Target, antibiotic biosynthesis monooxygenase from Pseudomonas: MPQSSAVSHLVFARARKGQSEKLGARLLALIEPSRNASGCLSFALVNAPQDPDLWLISGSWASEDEMNNWLDAPHVQIFSEIVQTCMVSSLDFQTFATEQEAQAKALQMLRTI

Starting design, a 64-residue minibinder: MSVEERFEEIEMEVLGFDSEEEEREFAEENRSKLEELYEEIKESGDKKLLFDYLSFLAELRAQL

Predicted structure:
């Protein structure tokens, strides 16, 4: 059985003091280009309900190759920008073989676990 | 030598620090070196290495 498996990722970005609104606005610019990219199954930006400084990007892709193509796109430079301009105090990118694993990690990090 | 080895050397230096002030001083004193390594990692095309380095930079600069 051929096996191009879907993959999921999470990006956790924690804003520095006073930077959360600016960070969210910058990350929002990723949404439409990413949702329109080949292979994108879902792509969303969430601000943690109980932690206004924590932002989560979740994405799911039809294949690892398509996620890697997205990582090569120019708009992904936003991640370098938010670090280099000191908008964030942490940035963490994690990949998962299944959406269930990604969802479990997201719930843990958003305080619900 | 390689970008991976240079990143590891920097991580080992920072790991040896006992205080946030030492980390801040390192980040300020080595700003050009850290920026040069970022560009070389970006040009390497290794996405996992790039995000590992960005994570490191974000936490290091959180001391500033």
């Amino acid at each position: 059985m051929p096996q191009s498996s879907a993959v999921s990722h999470l990006v956790f970005a924690r804003a520095r003091k006073g930077q959360s609104e600016k960070l969210g606005a910058r990350l929002l610019a990723l949404i439409e280009p990413s949702r329109n990219a080949s292979g994108c199954l879902s792509f969303a930006l969430v601000n943690a309900p109980q932690d206004p400084d924590l932002w989560l990007i979740s994405g799911s892709w039809a294949s690892e190759d398509e996620m890697n193509n997205w990582l090569d796109a120019p708009h992904v430079q936003i991640f370098s920008e938010i670090v280099q301009t000191c908008m964030v105090s942490s940035l963490d990118f994690q990949t998962f073989a299944t959406e269930q694993e990604a969802q479990a990690k997201a719930l843990q990090m958003l305080r619900t676990i | 030598m390689s970008v991976e080895e240079r990143f590891e050397e920097i991580e080992m230096e920072v790991l040896g620090f006992d205080s946030e002030e030492e980390e801040r001083e390192f980040a300020e004193e080595n700003r050009s070196k850290l920026e040069e390594l970022y560009e070389e990692i970006k040009e390497s095309g290794d996405k996992k290495l790039l995000f590992d380095y960005l994570s490191f930079l974000a936490e290091l600069r959180a001391q500033l």

All structures and binding effects described here are computed, not measured.

## Mutant 1: Y38S

The Y38S mutant is predicted to associate with the target about as readily as the starting design. In binder helix 2, Y38 lies against target S80 and forms a hydrogen bond with it. The much shorter serine gives up both interactions and only grazes target Q84, which suggests that the S80 contact contributes little. The starting design remains the current lead.

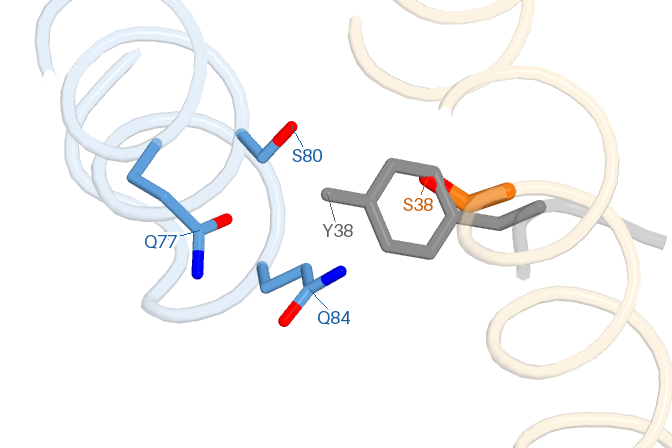
Y38S near target Q77, S80 and Q84, with the old side chain in gray, the new one in orange and target residues in blue. In every panel, a dashed line is a polar contact in that particular model; only those that persist from model to model count as bonds in the text.

## Mutant 2: F51I/A62N

Introducing F51I/A62N into the current lead loosens its predicted grip on the target. Both sites lie in binder helix 3. F51 reaches target L71, F79 and F93, whereas the shorter, branched isoleucine retains only F93; N62 meets target S89 as alanine did. Elsewhere, binder L54 trades target V83 for F93, and binder R31 and K47 gain contacts with target Q84 and N68, respectively. The effects of the two substitutions cannot be separated, and neither is kept.

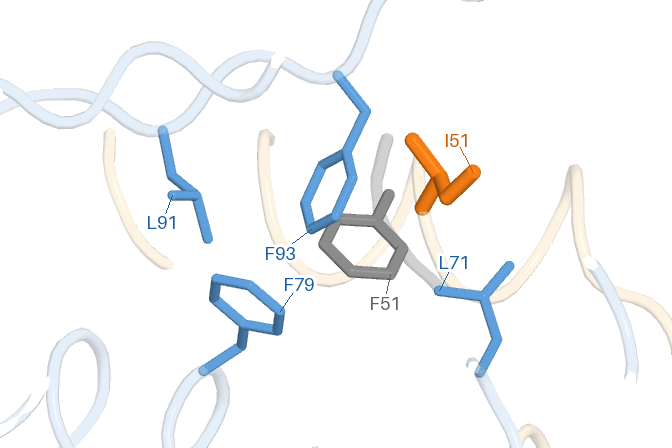
F51I with target L71, F79, L91 and F93.

## Mutant 3: S55Y

S55Y amounts to a loss in computed binding. S55, in binder helix 3, forms a hydrogen bond with the backbone of target L91, a strand residue. Tyrosine instead rests against target D92, and binder L54 loses contact with target F79. A short polar side chain probably suits this close approach to the strand better than a bulky ring. Serine is retained.

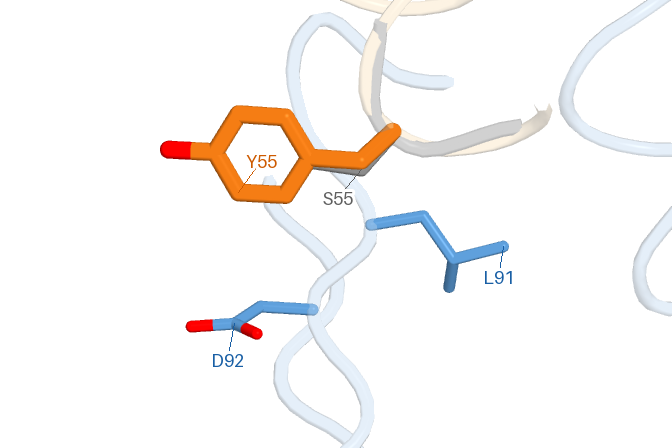
S55Y beside target L91 and D92.

## Mutant 4: K47E/A58Q

The next mutant, K47E/A58Q, is predicted to impair binding severely. In helix 3 of the current lead, K47 contacts target L71 and forms a salt bridge with target D72, while A58 fits against target V83 and S90. The mutant cannot be placed reliably on the target, so its contacts are unknown. Charge repulsion at position 47 and crowding at position 58 are both plausible causes. The pair is discarded.

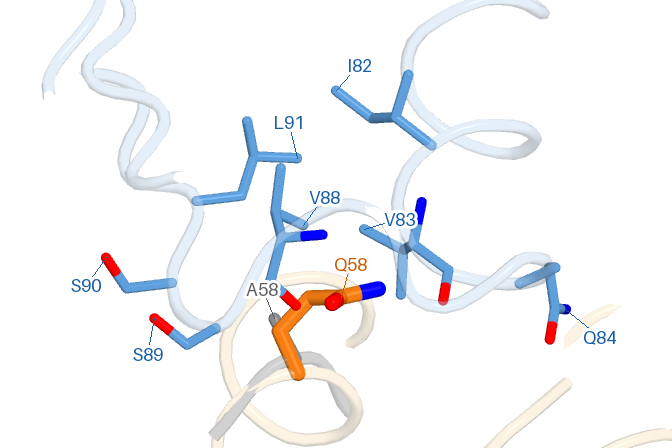
A58Q, with the mutant laid onto the earlier design's pose, near target V83, V88, S89, S90 and L91.

## Mutant 5: F51Q

With F51Q in place, the target is expected to be held far more tightly. Glutamine preserves the contacts with target L71 and F93 but leaves F79. Binder K47 gains contact with target N68 and a hydrogen bond to the target L71 backbone, and binder L50 now touches L71 too. Binder L54 withdraws from target F79 and V83. Despite its hydrophobic neighbors, the site may prefer a slimmer, polar side chain that lets helix 3 settle differently. This mutant becomes the current lead.

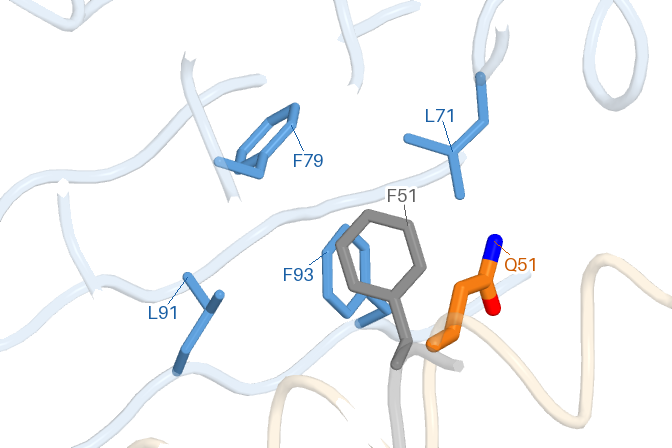
F51Q among target L71, F79, L91 and F93.

## Mutant 6: Q51M

For the Q51M mutant, predicted affinity falls sharply. Methionine restores the phenylalanine-like pattern, touching target L71, F79 and F93. Binder L54 returns to target F79 and V83 and leaves F93, while binder K47 loses its hydrogen bond to target L71 and binder L50 no longer reaches that residue. Because methionine and glutamine are similar in size, the benefit of Q51 probably depends on its amide rather than on reduced bulk alone. Q51 stays.

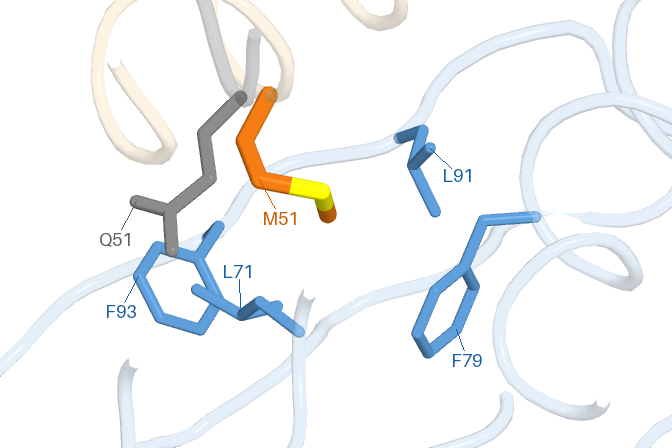
Q51M with target L71, F79, L91 and F93.

## Mutant 7: K47D

The K47D mutant is modelled as associating far less readily than the current lead. Aspartate still touches target N68 and L71, but the hydrogen bond to the L71 backbone disappears, and the salt bridge with target D72 gives way to neighboring negative charges. Farther along helix 3, binder A62 loses its backbone hydrogen bond to target R16. Replacing attraction with repulsion is the likeliest explanation, and lysine is kept.

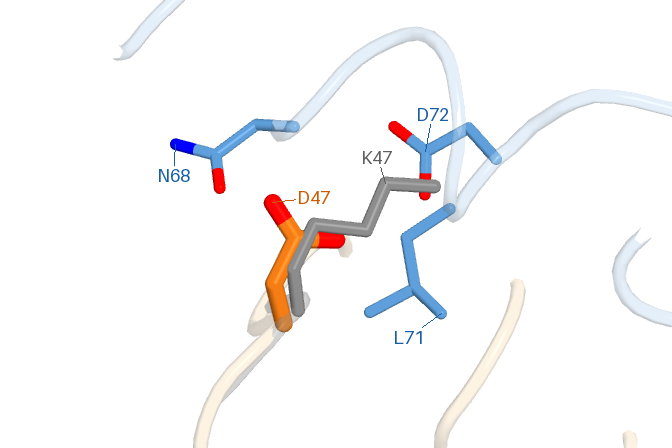
K47D near target N68, L71 and D72.

## Mutant 8: A58T

Adding A58T to the current lead greatly weakens its computed hold on the target. The alanine methyl group sits against target V83 and S90. Threonine leaves V83 and meets target V88, S89, S90 and L91, while binder R61 loses target C86 and binder A62 loses its hydrogen bond to target R16. The broader contact may reflect crowding by a β-branched residue, which is also less favorable in a helix. A58 is retained.

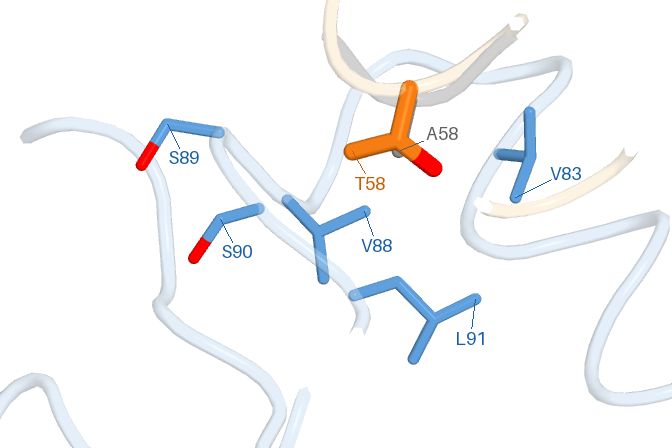
A58T against target V83, V88, S89, S90 and L91.

## Mutant 9: R61Y

R61Y represents a gain in predicted binding. Near the end of binder helix 3, arginine forms hydrogen bonds with the backbone of target V83 and Q84 and touches target C86. Tyrosine gives these up, but still lies against V83 and Q84 and keeps the main-chain hydrogen bond to target R16. Binder R31 now bonds to the target Q84 backbone. The ring may cover this surface well while R31 takes over a polar role. R61Y joins F51Q in the current lead.

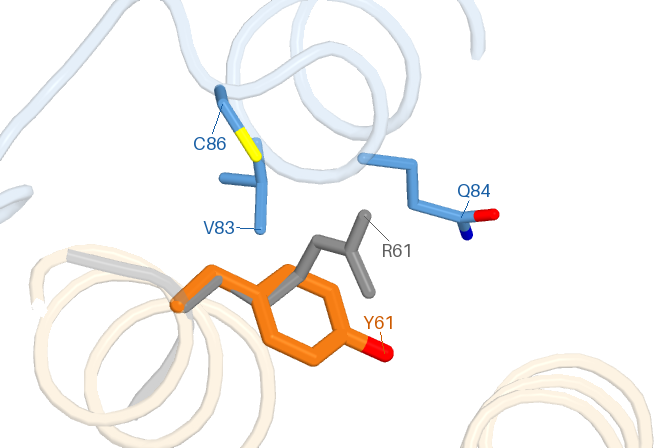
R61Y beside target V83, Q84 and C86.

## Mutant 10: L50N

Next is L50N, which leaves modelled binding about the same. L50, in binder helix 3, touches target L71, whereas asparagine finds no stable partner. Binder Q51 also leaves target L71, and binder K47 loses its hydrogen bond there. These losses may be offset as binder L54 regains target F79 and V83 and binder Y61 reaches target C86. The substitution is not carried forward.

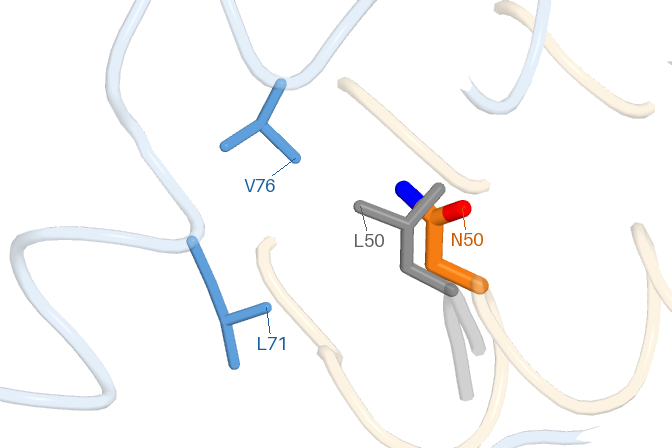
L50N near target L71 and V76.

## Mutant 11: L64I

With L64I, the target is expected to be held about equally tightly. The binder's C-terminal L64 lies beyond helix 3, where it contacts target C86 and forms a main-chain hydrogen bond with target R16. Isoleucine merely brushes R16, so these terminal interactions appear to add little. The current lead is unchanged.

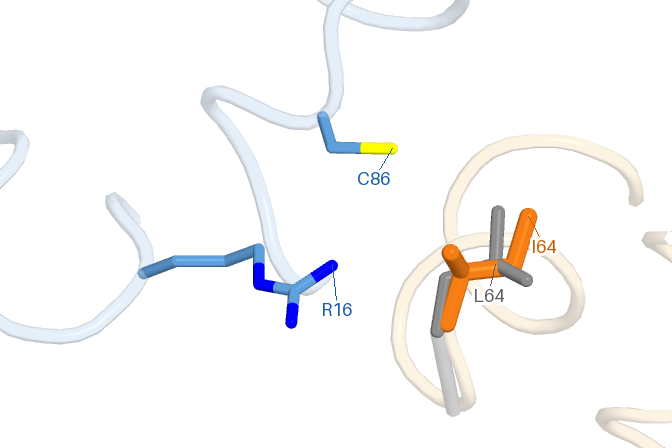
L64I with target R16 and C86.

## Mutant 12: L54Y/L57M

For L54Y/L57M, computed affinity declines steeply. In binder helix 3, Y54 keeps the leucine contacts with target S80 and F93 and adds F79, while M57, like L57, only skims target V83. Binder R31 and K47 lose their hydrogen bonds to the target backbone, and binder A58 separates from target V83. A larger ring at the center of the interface could displace the helix, although an effect of L57M cannot be excluded. Both leucines stay.

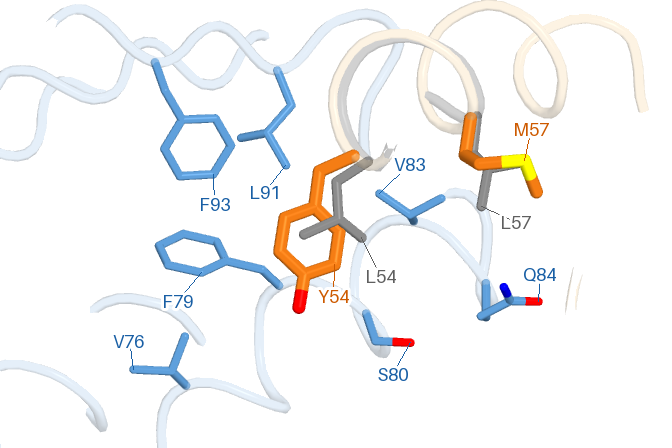
L54Y/L57M with target residues including F79, S80, V83 and F93.

## Mutant 13: K47R

The K47R mutant is predicted to associate less readily than the current lead. Arginine preserves the salt bridge with target D72 and forms hydrogen bonds with target N69 and the N68 backbone, but no longer touches or bonds to target L71. Binder L54 shifts from target S80 to F79. Positive charge alone thus seems insufficient, and the shape of lysine may better suit the approach to L71. K47 is retained.

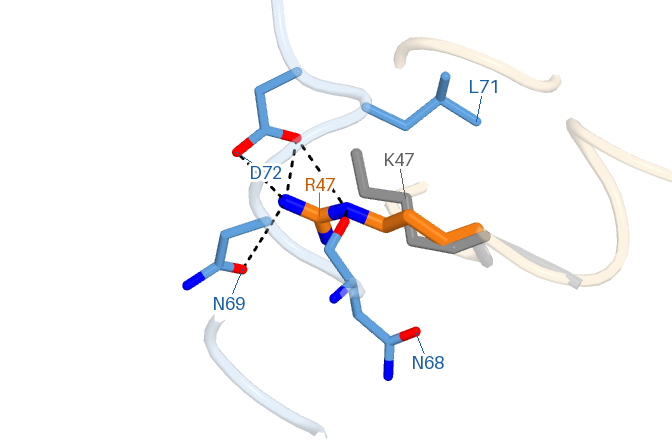
K47R among target N68, N69, L71 and D72.

## Mutant 14: R31N/A58D

Grafting R31N/A58D onto the current lead greatly loosens its predicted grip. Before substitution, R31 in binder helix 2 bonds to the target Q84 backbone, and binder A58 nestles against target V83 and S90. No dependable bound arrangement emerges for the mutant. Asparagine may be too short to reach Q84, and aspartate would bring charge and bulk to a tight site, but neither effect is isolated. The pair is dropped.

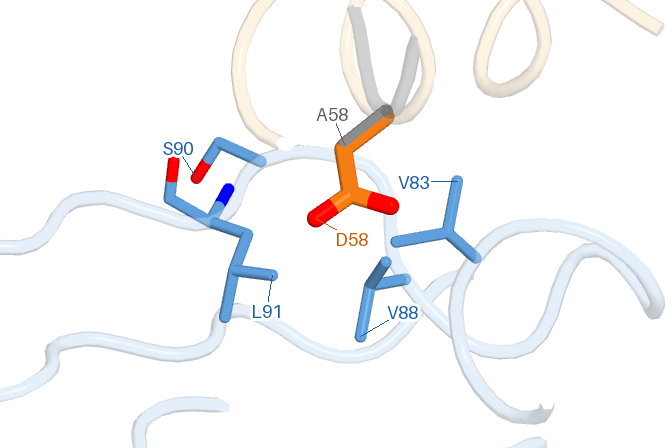
A58D, with the mutant superimposed on the earlier design's pose, near target V83, V88, S90 and L91.

## Mutant 15: Y61D

Y61D is a large loss for modelled binding. Aspartate retains the main-chain hydrogen bond to target R16 but does not cover target V83 and Q84 as the ring did. Hydrogen bonds from binder R31, K47 and L64 to the target also disappear. This site probably needs a long or broad side chain with some nonpolar surface, which tyrosine and arginine offer and aspartate lacks. Y61 stays.

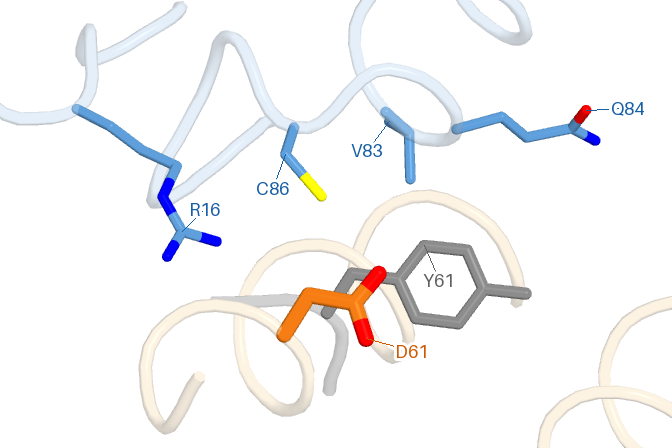
Y61D near target R16, V83, Q84 and C86.

## Mutant 16: A58F

The next substitution, A58F, is predicted to harm binding greatly. The binder can no longer be positioned with confidence, so there are no new contacts to compare with those of A58 on target V83 and S90. Together with the threonine result, this suggests that helix 3 passes too close to the target here to accommodate a larger side chain. Alanine is kept.

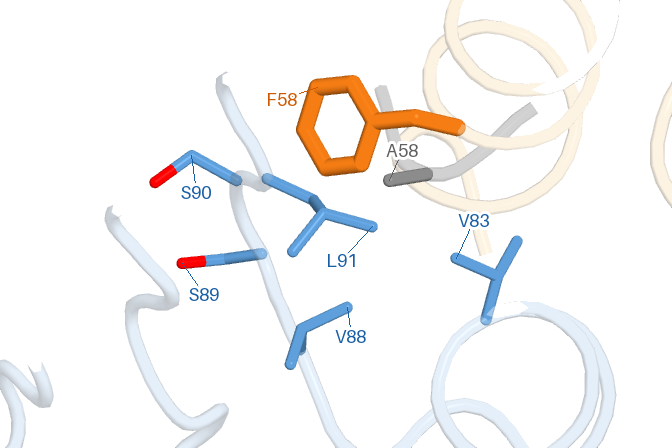
A58F with target V83, V88, S89, S90 and L91.

## Mutant 17: Y38L/L50W

With Y38L/L50W, the target is expected to be held more tightly. Binder position 38 exchanges target S80 for Q84, and position 50 moves from target L71 to V76 and F79, a hydrophobic helical surface suited to a broad indole ring. Binder K42 gains target Q77 and binder L54 regains target F79 and V83, although binder K47 loses its hydrogen bond to target L71. Better nonpolar coverage may explain the gain, but neither substitution is tested alone. Both enter the current lead.

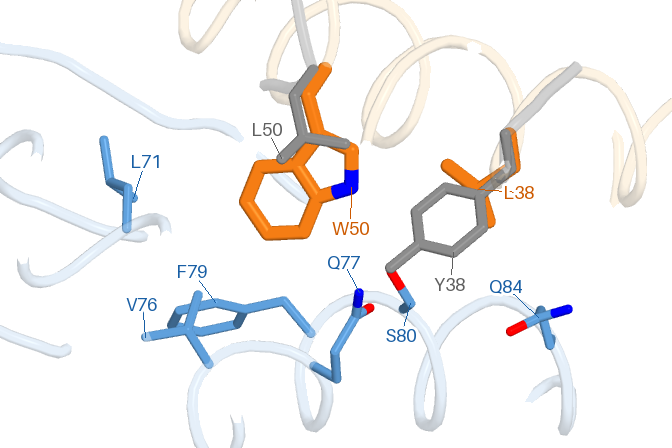
Y38L/L50W with target L71, V76, Q77, F79, S80 and Q84.

## Mutant 18: K42Y

For the K42Y mutant, predicted affinity holds roughly steady. K42, in binder helix 2, bonds to the backbone of target L71 and lies against target Q77. Tyrosine does both and adds a hydrogen bond to the target D72 backbone, while binder Q51 loses contact with target L71. These changes may cancel, and the substitution is not adopted.

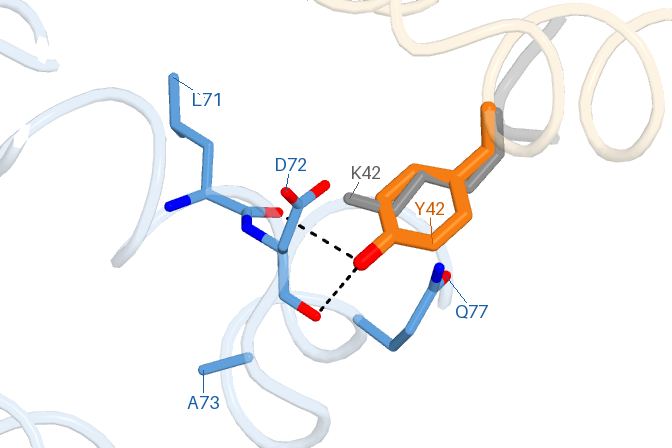
K42Y beside target L71, D72, A73 and Q77.

## Final design and target preferences

The best design overall carries Y38L/L50W/F51Q/R61Y. It is predicted to bind far better than the starting design, and its interface is modelled with confidence.

Final sequence: MSVEERFEEIEMEVLGFDSEEEEREFAEENRSKLEELLEEIKESGDKKLWQDYLSFLAELYAQL

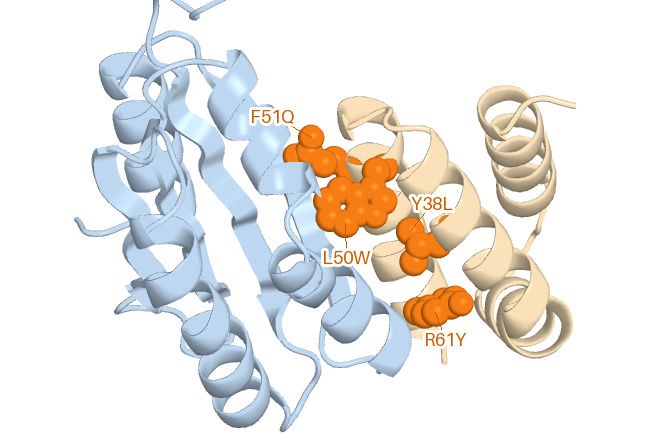
The whole final complex, with the target in pale blue, the binder in pale orange and side chains that differ from the start as orange spheres.

The predictions favor an interface carried by binder helix 3, lying between the target's helical surface from N68 to Q84 and its strand from S89 to F93. Binder position 47 prefers lysine, opposite target D72. Position 51 prefers glutamine, which in the final model touches target L71 and F93 and forms a hydrogen bond with target H9, a possible reason for its advantage over phenylalanine and methionine. Facing the strand, small residues are favored: binder S55 bonds to the target L91 backbone, and binder A58 fits closely against target V83, S90 and L91. At binder position 61, tyrosine is the best residue tried for covering target V83, Q84 and C86.

Binder W50 and L38 are favored as a pair, with L54 retained at the hydrophobic center. Binder positions 38, 42, 50 and 64 each accept a single substitution with little predicted effect.

The predictions argue against aspartate at binder positions 47 and 61, arginine at 47, the hydrophobic residues tried at 51, a bulky ring at 55, enlargement of A58, and the L54Y/L57M combination. Extra contacts alone do not reliably improve predicted binding; the size, shape and polarity of each side chain need to suit its site.